Side-chain swaps in a minibinder against a phosphoesterase from Bacillaceae

Target sequence: MEKNLLNSPQPEVNVIDSLFAEMVLDNALLNFRKEKIHEKIDQSLRDRNKSEFLRYTEELKNIS

Starting binder sequence: DSKAKLKRAKRIIKSALQHAKHIQNKINIFVDEVVDAINDDDDDDDKIKRKIRKVINIISIVLKLVGNALQKAIQTAIKILN

Co-folded model of the target and the binder:
Amino acid sequence: MEKNLLNSPQPEVNVIDSLFAEMVLDNALLNFRKEKIHEKIDQSLRDRNKSEFLRYTEELKNIS
Amino acid sequence: DSKAKLKRAKRIIKSALQHAKHIQNKINIFVDEVVDAINDDDDDDDKIKRKIRKVINIISIVLKLVGNALQKAIQTAIKILN
């Protein structure tokens, strides 16, 4: 069960800071993973590796 | 009554600690993934510095927010018991 949308009715101040902390961290992790995949795509283009290019572009699409 | 207030205050503290532990686990995942990337990737020093700087900045923000949430949960529990 997702904490972000199903955590009601709690003290509003406590929920806001905790939800924001989790959102900041979730966004940071997702962005980091996307940056890694972009680097892999760039490398596959430099290496002219079609199979890696297709694999990592699909992976990027799936996490976006 | 005072038993109900104590139960409610305990529930608030327990919930706040469970949320803090959950966020701590996500911090560990984030740190592990960054460390793995530094070890596995052949990054130059500037890329490594940028990755470390981003991690420190994000963790600092997250820890401040978690601390605020815990402090507010404690204050709420104290108010309930008074």

All structures and effects described here are computed, not measured, with each effect resting on how a predicted interface is rated.

What does R8E/I58T/T76S do to the starting binder? It is expected to enhance affinity. On the binder's second helix, T58 lies against the target's A28 as isoleucine did, and S76 now grazes the target's N14. E8, on the first helix, makes no lasting contact. Elsewhere, the binder's R11 gains a salt bridge to the target's E12 and its N68 meets the target's D17, so the benefit may be indirect. This variant becomes the template, the design on which further swaps are made.

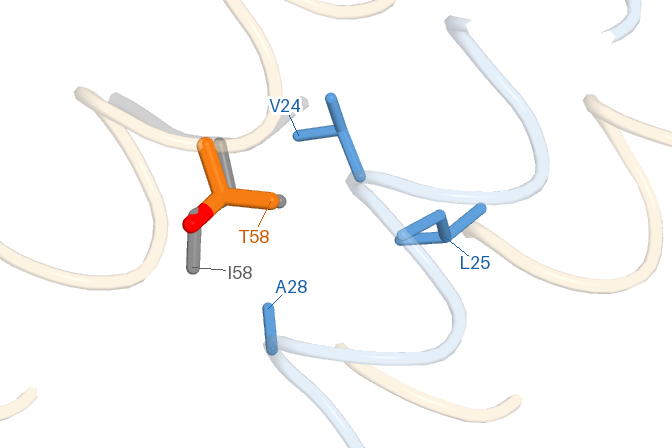
I58T beside the target's V24, L25 and A28, with the old side chain gray, the new one orange and target residues blue. Throughout, dashed lines are the polar contacts of just the one model drawn; the text follows the consensus of the predictions, so the two can differ.

How does the template respond to S15D/E33Y/L65F/K72Y? It is predicted to bind far more weakly, with no reliable placement on the target. In the template, E33 and K72 form salt bridges with the target's R33 and D17, and L65 rests against its D17, F20 and A21. Tyrosine carries neither charge, which may explain the loss, though the bulkier F65 could contribute. The template stays.

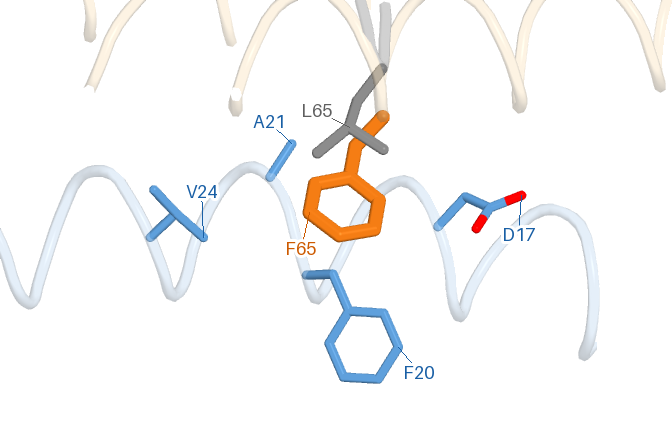
L65F with the target's D17, F20, A21 and V24.

What about I23A/F30L/K72H? These swaps are expected to reduce affinity sharply and are dropped. On the first helix, F30 covered the target's L25, A28, L29 and F32, whereas leucine reaches only L29. H72 lacks the salt bridge to the target's D17, and A23 gives up contact with its S18. Poorer coverage of a hydrophobic patch and a lost charge pair are both plausible causes.

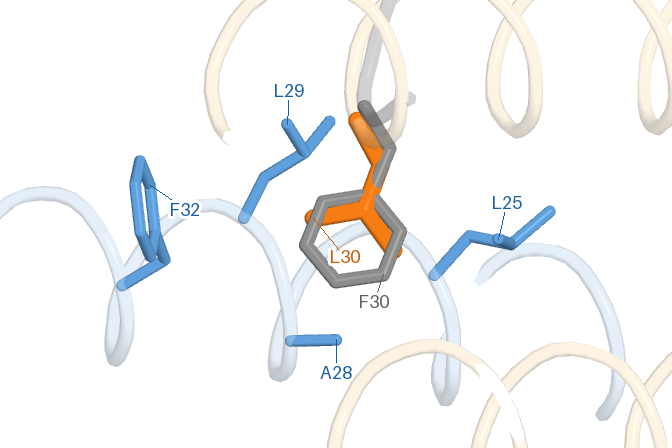
F30L against the target's L25, A28, L29 and F32.

Where does H19F/E33L/V62A/N68S lead? It is predicted to destabilize the complex severely, leaving the binder's position uncertain. Leucine cannot replace E33's salt bridge to the target's R33. The swaps also alter binder residues that touched the target's V15 (H19), V24 and L25 (V62), and D17 (N68), so no single one can be blamed. The template is unchanged.

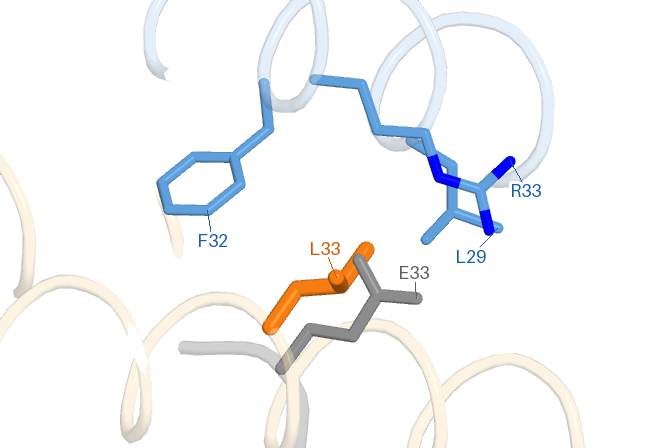
E33L near the target's L29, F32 and R33.

And if E33L comes with I61E/A69V/K72E? Binding is predicted to be greatly impaired, and no convincing complex emerges. Besides removing the partner of the target's R33, this variant puts a negative charge where K72 paired with the target's D17, which probably turns attraction into repulsion. It also adds an acid near the target's nonpolar V24 and enlarges A69, which sat against its D17 and S18. Nothing is kept.

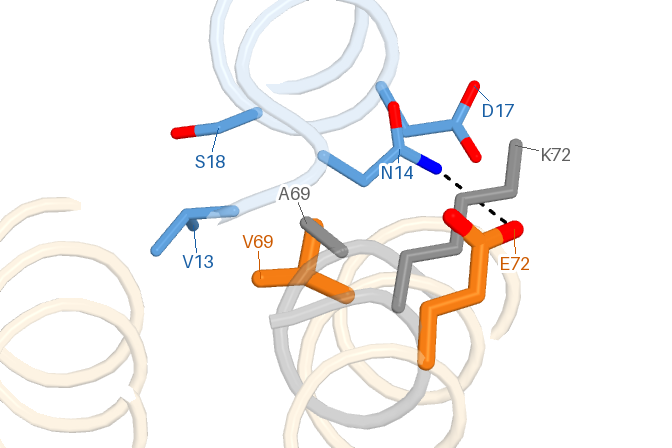
A69V and K72E with the target's V13, N14, D17 and S18.

What is the effect of S15A/I29M/E33R/A73T? The set is predicted to be very harmful and is discarded. The bound arrangement is too uncertain to read, but the binder's new arginine would face the target's R33, making repulsion a likely cause. The binder's S15 and I29 had only glancing contacts, while its A73 lay against the target's N14.

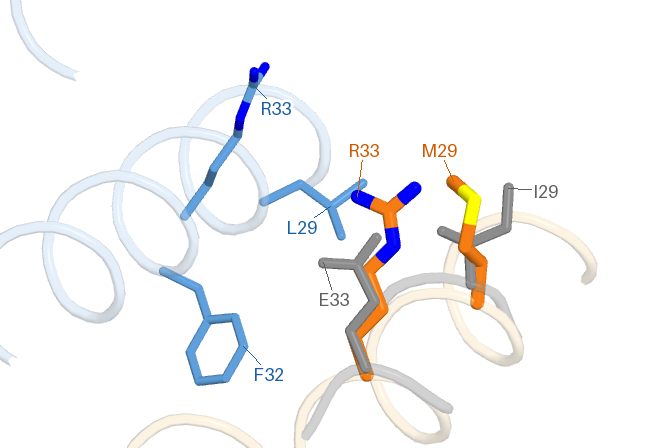
E33R and I29M beside the target's L29, F32 and R33.

How does K26E/V62A/A69D fare? A steep fall in affinity is expected, with no trustworthy docking. On the first helix, K26 bridged the target's E22 and D26 while lying along its L25. Glutamate there, and aspartate at position 69 beside the target's D17, bring negative charge to an already acidic surface, which probably repels them. The template stands.

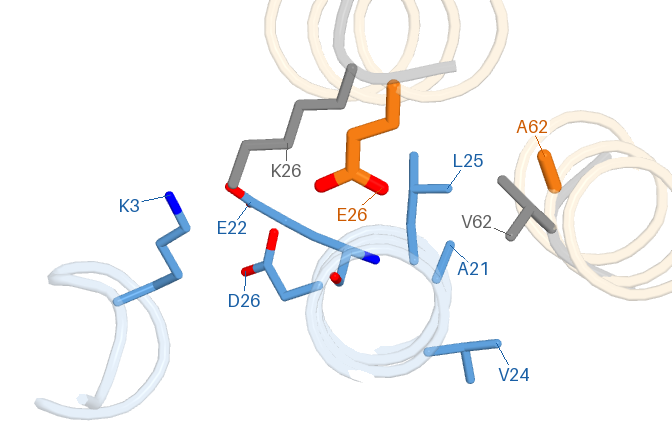
K26E and V62A, with the variant laid onto the earlier design's pose, near the target's A21, E22, V24, L25 and D26.

What follows from H22K/F30Y/K51W? This variant is predicted to bind more tightly and becomes the template. K22 turns a hydrogen bond with the target's E22 into a salt bridge. Y30 still covers the target's L25, A28 and L29, though no longer F32. On the second helix, W51 keeps lysine's contact with the target's F32, and also touches and hydrogen bonds to its E35. Together these changes seem to outweigh the lost salt bridge between the binder's K54 and that same E35.

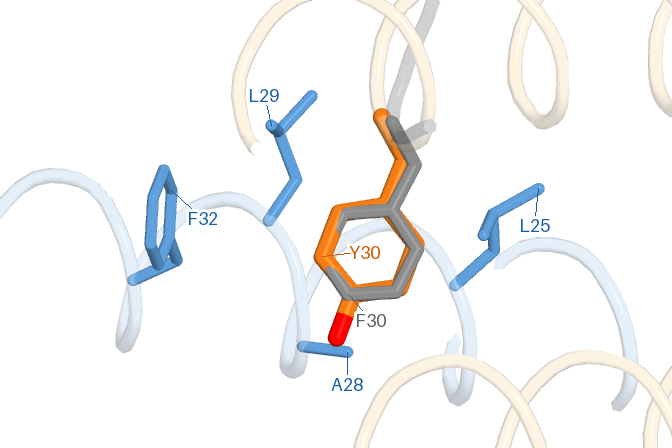
F30Y against the target's L25, A28, L29 and F32.

What does K26R/I27V/I29A do to this template? It is predicted to impair binding, so it is set aside. R26 preserves the salt bridges to the target's E22 and D26 but lacks lysine's contact with its L25. V27 still touches that leucine, the binder's T58 loses it, and A29 makes no lasting contact. Thinner packing around the target's L25 may be the cost, even with the charge conserved.

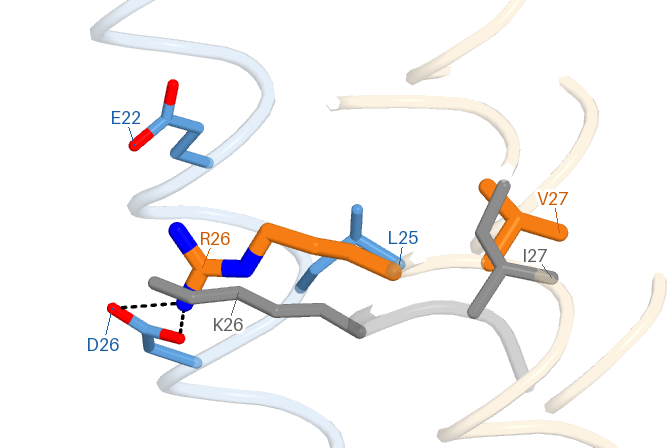
K26R and I27V with the target's E22, L25 and D26.

How about K26M/L65M/V66I? The complex is predicted to be much less stable, and its geometry is unresolved. Methionine resembles lysine in length but cannot form salt bridges with the target's E22 and D26. M65 also replaces a branched side chain with a flexible one beside the target's F20 and A21, and I66 adds bulk near A21. The lost charge is a reasonable suspect, and the template remains.

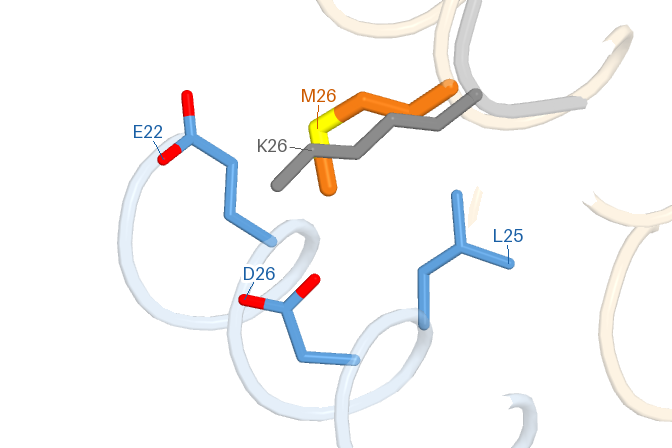
K26M facing the target's E22, L25 and D26.

What comes of R11I/K22Q/R50K/L65R? Weaker binding is predicted, and the swaps are left behind. R65 keeps leucine's contacts with the target's D17, F20 and A21 and adds a salt bridge to D17. However, Q22 and K50 lose the salt bridges to the target's E22 and E35, and I11 has no steady partner. The new charge pair apparently does not make up for these losses.

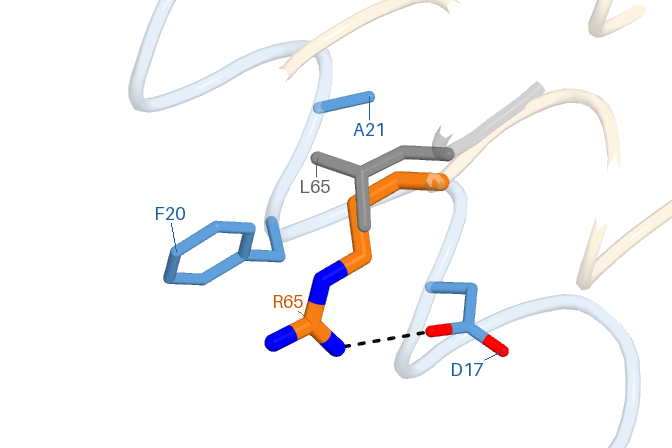
L65R with the target's D17, F20 and A21.

What happens with K26L/E33D/A37G/V62I? These swaps are expected to reduce affinity drastically, and the binder finds no well-defined position. Leucine removes the charge facing the target's E22 and D26, and aspartate shortens the reach toward its R33. Glycine removes the methyl group that met the target's F32 and K36 and may loosen the first helix, while I62 adds bulk beside the target's V24. None is retained.

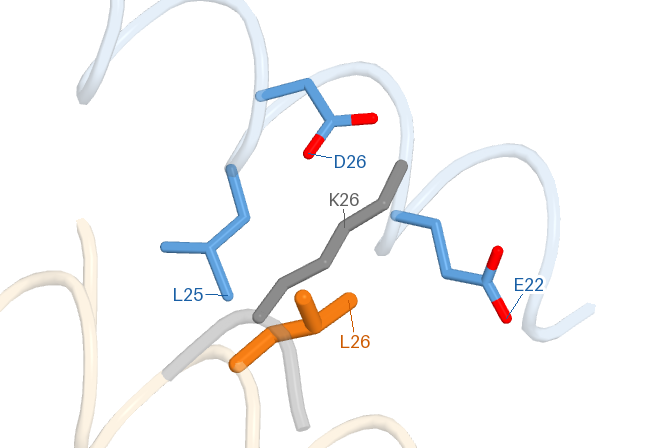
K26L beside the target's E22, L25 and D26.

And I23V/D42S/D43F/V62A? This combination is predicted to stabilize the complex and becomes the template. In the binder's loop, neither aspartate had a lasting contact. Now S42 hydrogen bonds to the target's K40 and, through a backbone contact, to its Q43, while F43 lies against its K36, E39 and K40, whose carbon chains can support a ring. V23 shifts from the target's S18 and E22 to A21, and A62 from its V24 to L25. The loop contacts plausibly outweigh the salt bridges that K22 and K26 lose with the target's E22. V62A, seen earlier in variants with much weaker predicted binding, is evidently tolerable in this company.

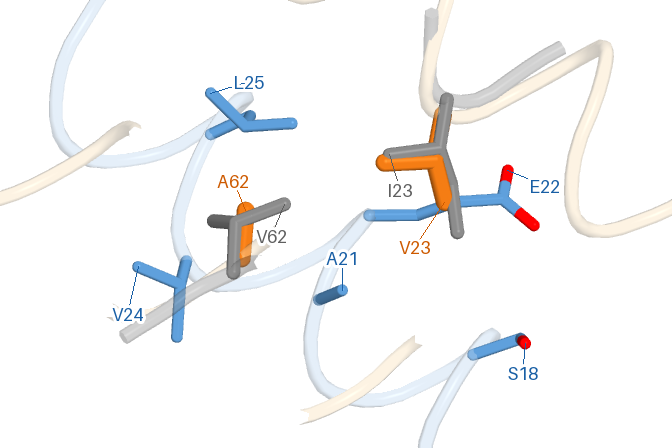
I23V and V62A with the target's S18, A21, E22, V24 and L25.

What does I29V/Y30P/E33I bring? It is predicted to be highly harmful, and the template is kept. Y30 spanned the target's A28, L29 and F32, but proline touches only F32 and, lacking a backbone NH, probably distorts the first helix. I33 loses the salt bridge to the target's R33. V29's new contact with the target's L29 seems to offer little compensation.

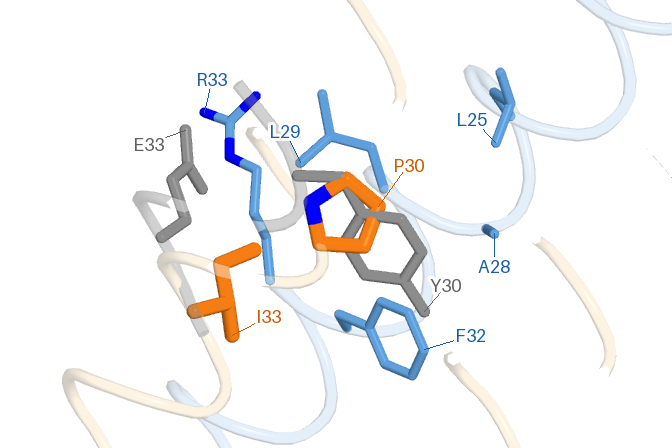
E33I and Y30P near the target's L25, A28, L29, F32 and R33.

How does K22H/E33D/A69N compare? It is expected to reduce affinity and is not adopted. D33 keeps the salt bridge to the target's R33 and the contacts with its L29 and F32. H22 hydrogen bonds to the target's E22, and N69 settles against its N14, although the binder's H19 and V23 lose the target's V15 and A21. The contacts do not clearly explain the result.

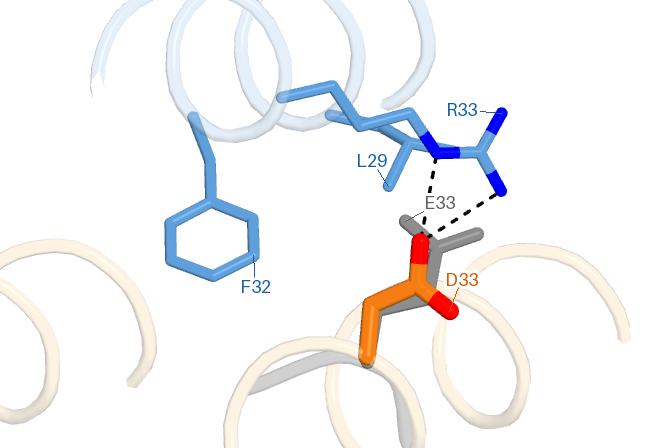
E33D with the target's L29, F32 and R33.

What is the result of F43Y/I61M/A73Y? The variant is predicted to bind more weakly, so the template holds. Y43 still meets the target's E39 and K40 but not K36. M61 makes fuller contact with the target's V24, while Y73 only skims the target's N14, where alanine sat snugly. The binder's R50 also loses its salt bridge to the target's E35. The larger side chains may disturb the fit.

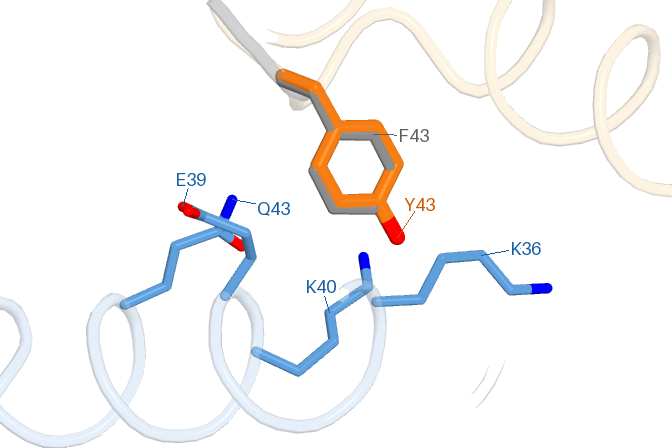
F43Y beside the target's K36, E39, K40 and Q43.

What does K22I/I27V/Y30F/E33L do? It is predicted to destabilize the complex and is not carried forward. F30 covers the target's A28, L29 and F32 as tyrosine did, and I22 and V27 still touch its E22 and L25. L33 lies against the target's R33 but cannot form a salt bridge, and no longer reaches its L29. That is the clearest change in contacts, though it is not tested alone.

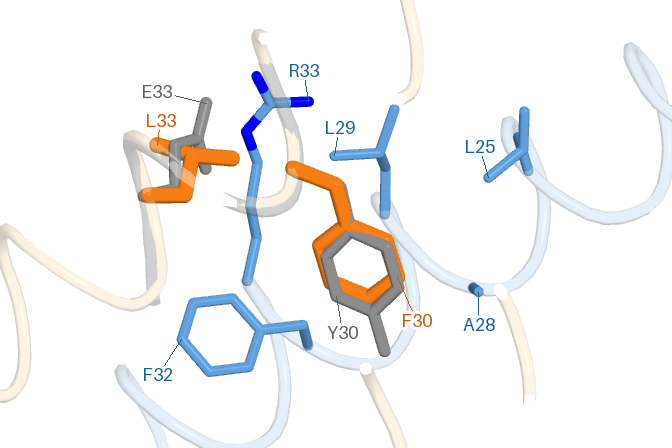
Y30F and E33L with the target's L25, A28, L29, F32 and R33.

The best design overall combines R8E/I58T/T76S, H22K/F30Y/K51W and I23V/D42S/D43F/V62A. It is predicted to bind far more tightly than the starting binder, with a confidently modelled interface.

Final binder sequence: DSKAKLKEAKRIIKSALQHAKKVQNKINIYVDEVVDAINDDSFDDDKIKRWIRKVINTISIALKLVGNALQKAIQSAIKILN

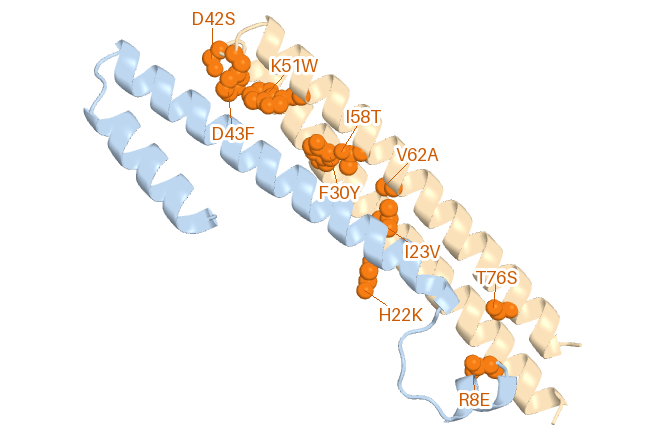
The whole final complex, with the target pale blue, the binder pale orange and side chains that differ from the start as orange spheres.

The predictions favor a binder that covers the target's hydrophobic L25, A28, L29 and F32. An aromatic ring at binder position 30 lies at the center, supported by I27, V34, W51, T58 and the small A37 and A62, while L65 covers the target's F20 and A21. In the loop, serine at 42 and phenylalanine at 43 extend the interface to the target's K36, E39, K40 and Q43.

Around this core, the predictions favor complementary charges: binder K26 for the target's D26, K72 for its D17, R50 for its E35, and E33 for its R33. Every variant that replaced K26, E33, L65 or K72 was predicted to bind more weakly, even when the charge was conserved. Since swaps always came in groups, these preferences are inferences. They argue against placing like charges opposite the target's D17, E22, D26 or R33, trading salt bridges for nonpolar side chains, giving up the ring at position 30, or putting proline or glycine in the contacting part of the first helix.